# Editing a minibinder against a DUF4384 domain protein

The target was a DUF4384 domain-containing protein from Rhodopseudomonas palustris. Its site comprised an exposed strand, neighbouring loops and a nearby helical segment.

Target sequence: MSVKGPLAAVALCCCLTATVHAQERTNAREVNPDQRQSGVALSLQLKVRDGNGFKSVCDGDCDRDLGKLPIGSQVAVCFKATADGYATVWNMDRNGGFDLIYPNKYSHKGNARGAAVKADTTTCIGEDNNFKLLVGPPAGLSQVYLHWTRTEAEQINPADYPVIGRDARSSPSYASTTLRYNAEQKK

Starting 66-residue minibinder: MKKVKISRGSKGPAFEFEFPDEYEPTHYYDEEEDAYFLRLESEDETRIYRLTFDDDDYLISMRRVN

In silico complex, binder last:
Amino acid sequence: MSVKGPLAAVALCCCLTATVHAQERTNAREVNPDQRQSGVALSLQLKVRDGNGFKSVCDGDCDRDLGKLPIGSQVAVCFKATADGYATVWNMDRNGGFDLIYPNKYSHKGNARGAAVKADTTTCIGEDNNFKLLVGPPAGLSQVYLHWTRTEAEQINPADYPVIGRDARSSPSYASTTLRYNAEQKK
Amino acid sequence: MKKVKISRGSKGPAFEFEFPDEYEPTHYYDEEEDAYFLRLESEDETRIYRLTFDDDDYLISMRRVN
Repeated sequence: MSVKGPLAAVALCCCLTATVHAQERTNAREVNPDQRQSGVALSLQLKVRDGNGFKSVCDGDCDRDLGKLPIGSQVAVCFKATADGYATVWNMDRNGGFDLIYPNKYSHKGNARGAAVKADTTTCIGEDNNFKLLVGPPAGLSQVYLHWTRTEAEQINPADYPVIGRDARSSPSYASTTLRYNAEQKK
Repeated sequence: MKKVKISRGSKGPAFEFEFPDEYEPTHYYDEEEDAYFLRLESEDETRIYRLTFDDDDYLISMRRVN
């Protein structure tokens, strides 16, 4: 998934091959298992452009796996946290590559340490004319990550992922969640 | 697993990457591409990633280019 500015096409290159394989455990649902009952809750939703609007890719019991999304599809990401803090949204592809989706230079809010968010306020990105989000290569299993932290200083860069055994951080000031999708080659 | 620390310049934040032990990591700046790269070599393959940073030298993208 790549960020596309007005009048600009962002084509992520290359495919790949052999990837980081199958993890024995799912990522986002267990970011902080000891804190899930009383901690900050996150929502993360992916929408796909359908005609003149956007349609939720999966409602209800998607279990954070959205299925196939064709490369080139225009998407939007909506997210919310139950507490004030800072948010970053990232895409990770099958090659272990990653890109910051939000905040980005077209949004003019924050940097890789996050954009400020208010409790219980939904933020949607990719639905307006400031920039477009497109499903990009390589084809294969990919993920959208939302990282929330209480302060900028606590934000985590995905370069620390996929660190085996570190996706579940025990911190009262951190939460994350993810949605999985399969980037599908065009017909 | 091996760890590699990469930063852009002496004052930029450092970023850690972890890779399977069979890879030998190297990072470098390519003057012709005007870009930073991470190269992972093993007996069987070479993976090359382009690294992109924002104006505050935070890492914002790592993409495989081969």

Binder strand 6 initially paired with the target's strand at Phe98 and Leu100. The preceding binder loop met target residues Asn111 to Arg113 and Asn157, and binder strand 2 lay near target Ala159. All structures and outcomes here came from prediction, and none was measured in an assay. Each variant was compared with its parent, the best design up to that point.

## The binder loop and flanking strands

Y58W+L59Y+I60M was predicted to render the binder far less potent than the parent. Binder Tyr58, Leu59 and Ile60 had rested against target Ala112 and Arg113, Phe98, and Leu100, respectively. The variant could not be placed reliably. Larger side chains may have crowded the site, but no single edit could be blamed.

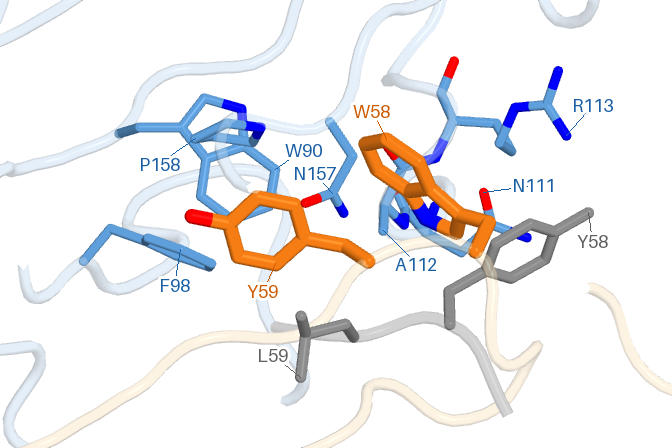
Y58W and L59Y laid onto the parent's pose near target Phe98, Ala112 and Arg113, with old side chains gray, new ones orange and target residues blue. These views use one predicted model apiece and draw its polar contacts as dashes; some don't hold up in repeat predictions, and the text doesn't count them.

In this binder, F19V boosted predicted binding and was carried forward. Neither side chain at this strand 2 position touched the target consistently, so the effect was probably indirect. The pose shifted: binder Phe15 moved from target Asn157 to Phe98 and binder Tyr58 reached target Ile156, while binder Phe17 left target Ala159 and binder Leu59 lost its hydrogen bond to target Asn157.

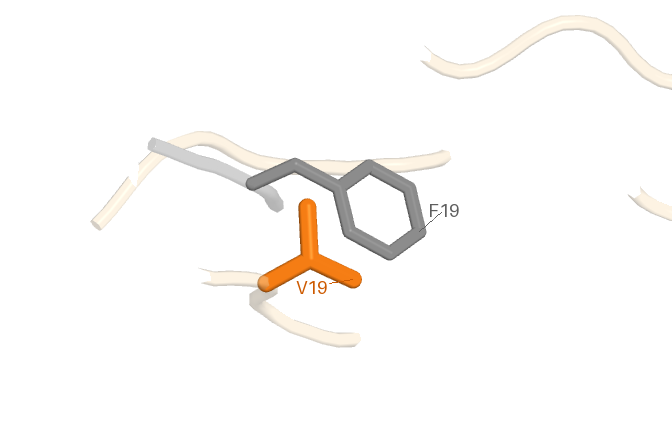
F19V, with no target residue close enough to be drawn.

The E22D+R47Y+R64A variant was modelled to bind far less tightly than the parent. Binder position 22 stayed clear of the target, while Tyr47 and Ala64 met target Cys15, Leu12 and Cys13 in an altered pose. Target Asn95 lost both its packing with binder Arg64 and its hydrogen bond from binder Tyr49, which may have outweighed the new contacts.

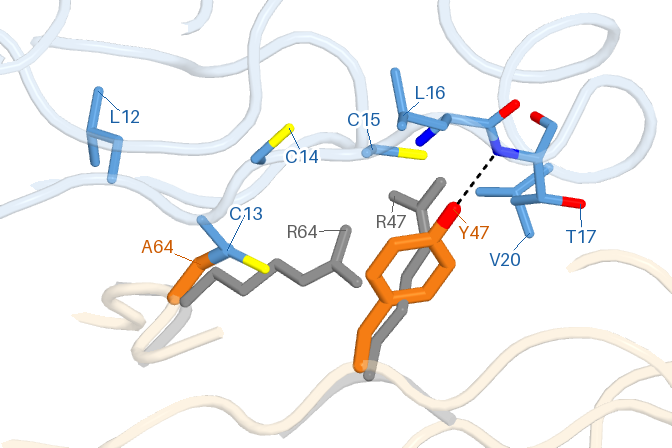
R47Y and R64A near target Leu12, Cys13 and Cys15, with the parent laid onto the new pose.

E16K+F17Y+Y58Q rendered the binder more potent in the prediction, and the variant became the parent. Binder Lys16 exchanged glutamate's packing on target Pro158 for a backbone hydrogen bond to Asp160. Binder Tyr17 gained target Arg29 and Ala159, and binder Gln58 lay against target Ala112 and Arg113. As the pose shifted, binder Phe15 settled on target Asn157 and Asp160, and binder Leu59 regained its hydrogen bond. Closer engagement of strand 2 plausibly helped, although the edits shared the credit.

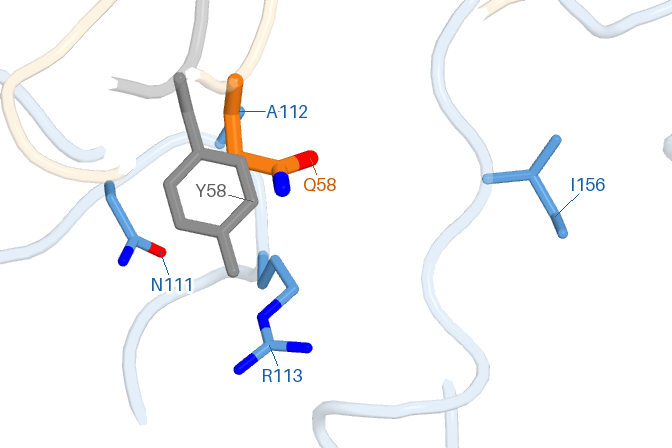
Y58Q beside target Asn111, Ala112, Arg113 and Ile156.

P20E+D54V+L59V sharply reduced predicted binding and left no dependable pose. Binder Pro20 had made no lasting contact, but Asp54 had hydrogen-bonded to the backbone of target Ala112, which a valine side chain cannot do. Binder Leu59, which had touched target Phe98, was also shortened. Either loss could have contributed.

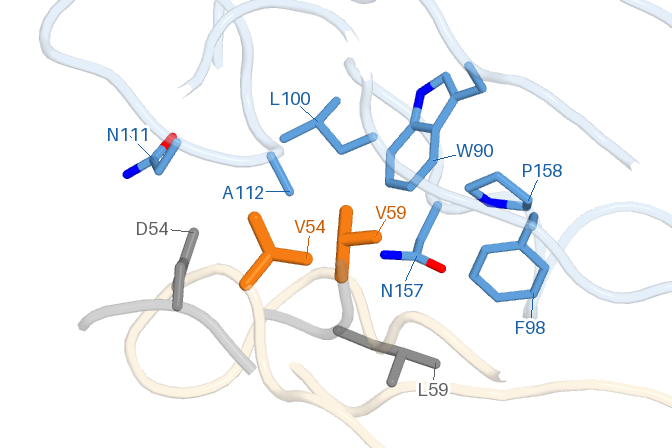
D54V and L59V laid onto the parent's pose near target Phe98, Ala112 and Asn157.

## Strand 2 and the polar contacts

The F15L complex was computed to be far weaker than the parent's. Binder Leu15 kept target Asn157 but touched Ala159 in place of Asp160, and the pose moved. A flat ring may suit this surface better than a branched aliphatic side chain.

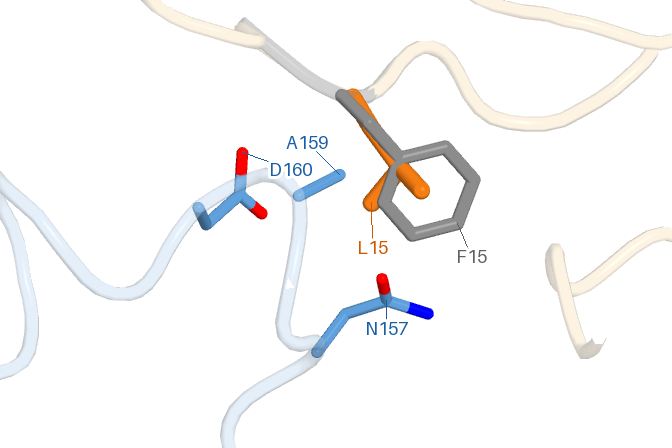
F15L beside target Asn157, Ala159 and Asp160.

E18I was expected to make the binder less potent. Binder Glu18 had lain against target Val163, whereas isoleucine met Pro162 in a shifted pose. The glutamate's charge may have suited the nearby target arginines, although the parent showed no salt bridge there.

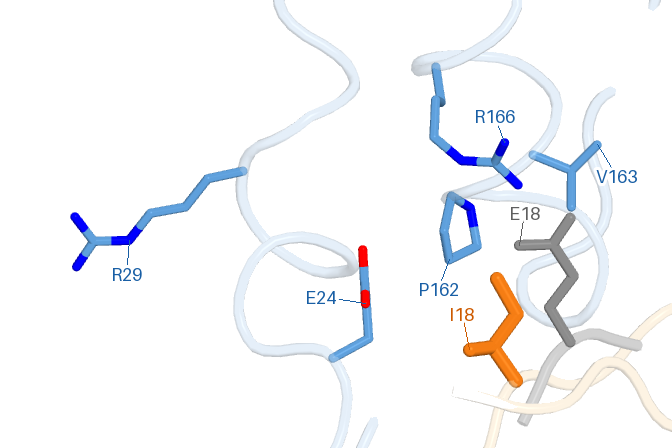
E18I near target Arg29, Pro162, Val163 and Arg166.

R63E greatly reduced predicted binding, and the model found no reliable placement. Binder Arg63 had formed a salt bridge with target Asp99. Reversing the charge probably turned that attraction into repulsion beside the paired strands.

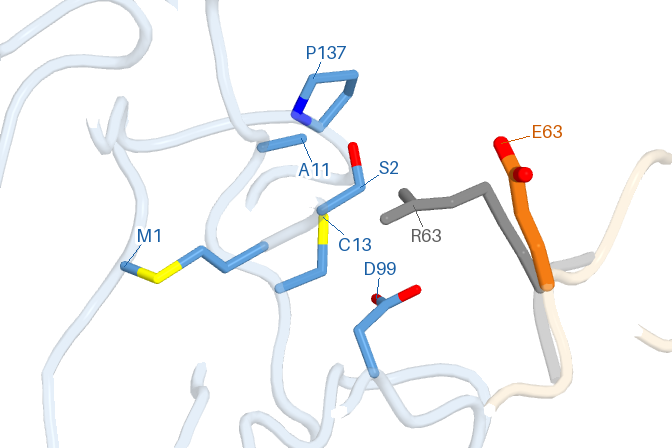
R63E laid onto the parent's pose near target Asp99.

The Q58K variant was predicted to bind much less tightly than the parent. Binder Gln58 had packed against target Ala112 and Arg113, but lysine only grazed them, possibly because the arginine repelled it. In the altered pose, binder Phe15 also left target Asp160.

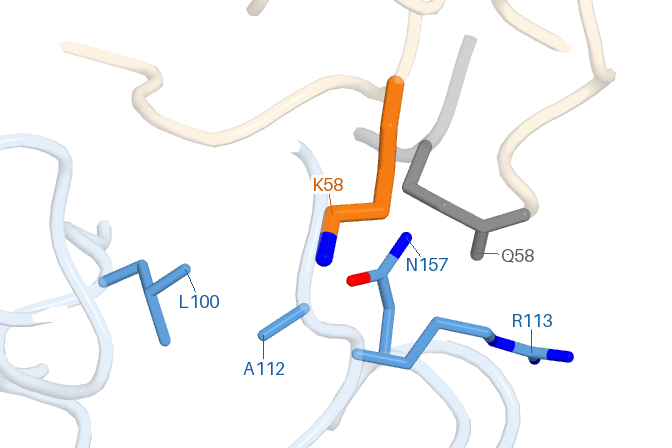
Q58K near target Ala112, Arg113 and Asn157.

E18L+V19L+R63M rendered the binder far less potent in the model, with no trustworthy pose. It replaced binder Glu18, next to target Val163, and enlarged the non-contacting Val19. Methionine could not keep binder Arg63's salt bridge to target Asp99, a plausible cause that this combination did not isolate.

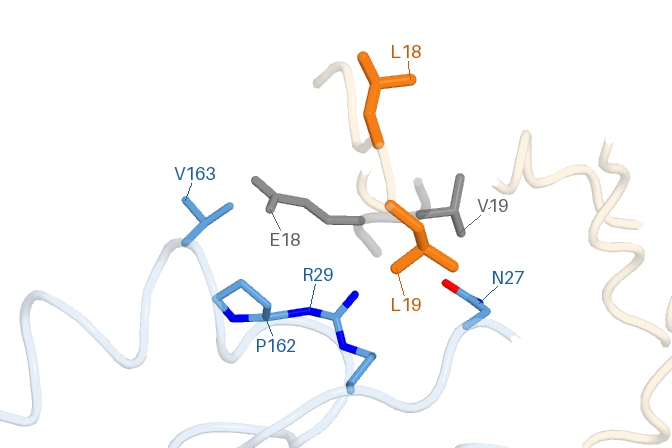
E18L and V19L laid onto the parent's pose near target Arg29, Pro162 and Val163.

F15Q+I60L+S61N strongly reduced computed binding and also left the pose uncertain. Binder Phe15 had covered target Asn157 and Asp160, Ile60 had paired with target Leu100, and Ser61 had hydrogen-bonded to target Asp99. Leucine and asparagine favor strands less than isoleucine does, so poorer pairing may have added to the loss of the ring.

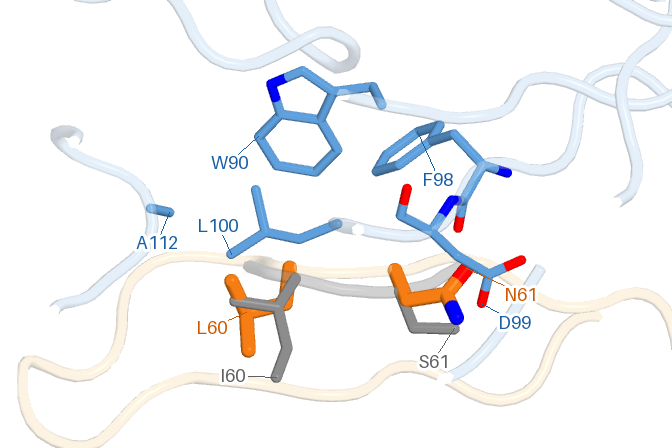
I60L and S61N laid onto the parent's pose near target Phe98, Asp99 and Leu100.

The Y17F variant was modelled to bind far less tightly than the parent. Without its hydroxyl, binder residue 17 kept target Ala159 but lost Arg29, and binder Phe15 lost target Asp160. The polar tip may have helped seat strand 2.

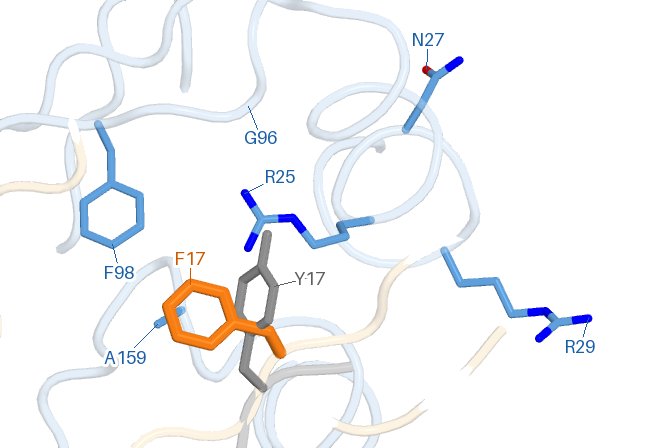
Y17F near target Arg29, Phe98 and Ala159.

R64Q was predicted to leave the binder less potent. Binder Arg64 had packed against target Asn95, and glutamine hydrogen-bonded to it instead as the pose shifted. The new bond apparently did not make up for arginine's longer, charged side chain.

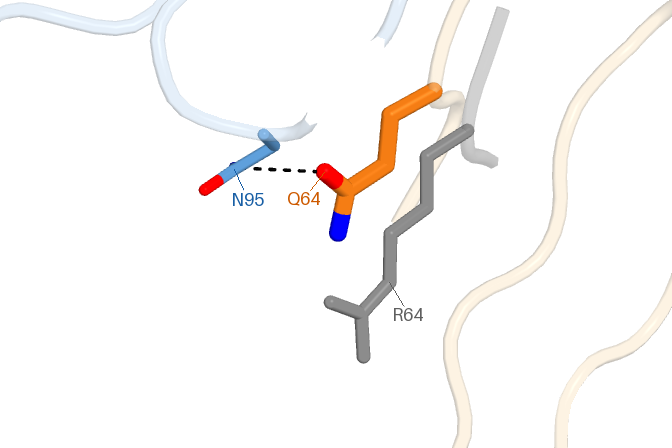
R64Q beside target Asn95.

## Around target Phe98 and Asp160

L59V alone greatly reduced predicted binding. Valine still touched target Phe98, but the backbone hydrogen bond to Asn157 disappeared, and binder Phe15 and Lys16 both lost target Asp160. The shorter side chain seemingly let the binder slip into a poorer position.

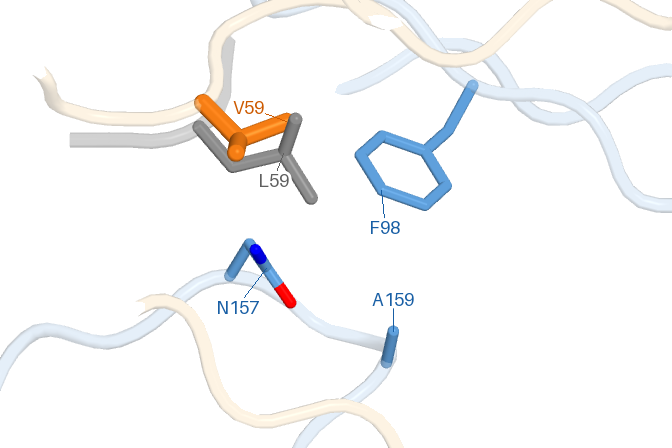
L59V among target Phe98, Asn157 and Ala159.

The L59M complex was also computed to be far weaker than the parent's. Methionine kept leucine's contacts and added target Ala159, while binder Glu18 lost target Val163 and binder Gln58 lost target Arg113. These contacts did not explain so large a drop, though both edits suggested a preference for leucine's shape.

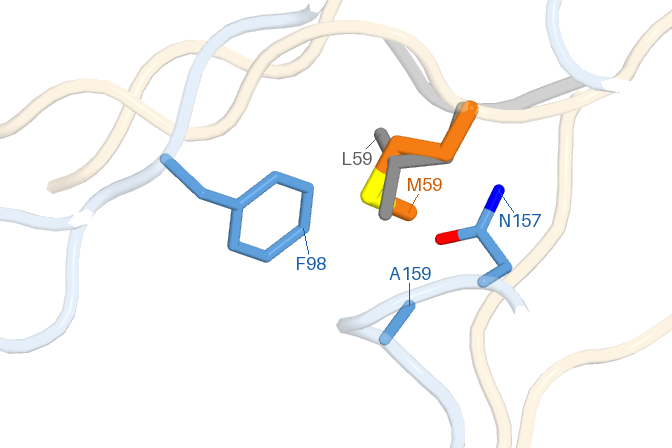
L59M among target Phe98, Asn157 and Ala159.

M62F was expected to render the binder far less potent, and no reliable complex emerged. Binder Met62 had both paired with the backbone of target Phe98 and packed against that residue. A rigid ring may not have fitted where flexible methionine did.

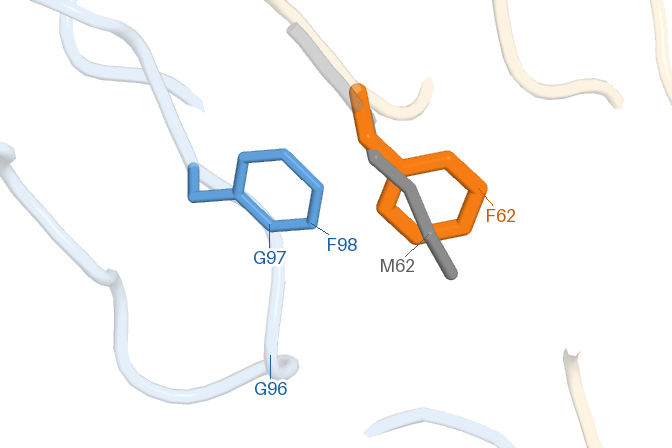
M62F laid onto the parent's pose beside target Gly96, Gly97 and Phe98.

F15H boosted predicted binding and was retained. Binder His15 kept phenylalanine's packing on target Asn157 and Asp160, added Ala159, and hydrogen-bonded to Asp160. Elsewhere, binder Tyr49 gained packing on target Asn95, and binder Gln58 lost target Arg113. Histidine probably suited this polar patch by combining a flat ring with a hydrogen-bonding group.

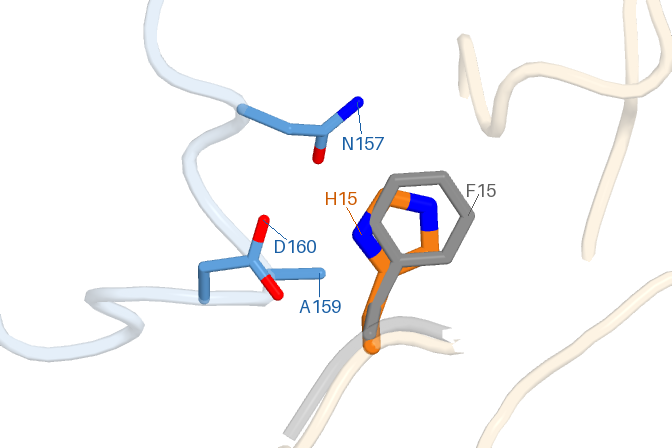
F15H beside target Asn157, Ala159 and Asp160.

## The resulting interface

The best design carried F15H+E16K+F17Y+F19V+Y58Q. It was predicted to bind far better than the starting design, with a confidently modelled interface.

Final sequence: MKKVKISRGSKGPAHKYEVPDEYEPTHYYDEEEDAYFLRLESEDETRIYRLTFDDDDQLISMRRVN

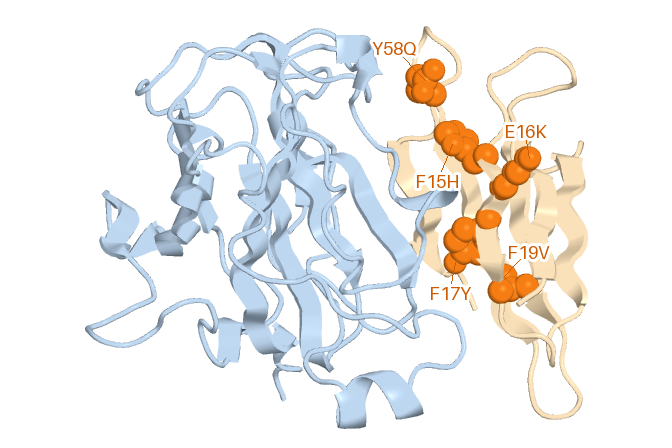
The whole final complex, with the target pale blue, the binder pale orange and side chains that differ from the start as orange spheres.

The predictions favored backbone pairing of binder Ile60 and Met62 with target Leu100 and Phe98, with Leu59 and the flexible Met62 packed on Phe98. Polar partners surrounded this core: binder Ser61 and the positive Arg63 for target Asp99, and binder Tyr49 and Arg64 for target Asn95. At target Ala112 and Arg113, the preferred design offered the acidic Asp54 and Asp56 and a neutral Gln58. Along target Asn157 to Asp160, it offered a hydrogen-bonding ring at position 15, the backbone of Lys16 and a tyrosine at 17, with a small valine at 19 away from the interface.

The predictions disfavored a negative charge facing target Asp99 and a positive one facing target Arg113. In the binder, they argued against leucine at 15, phenylalanine at 17 or 62, isoleucine at 18, valine or methionine at 59, and glutamine at 64. An added contact or hydrogen bond did not by itself ensure stronger predicted binding.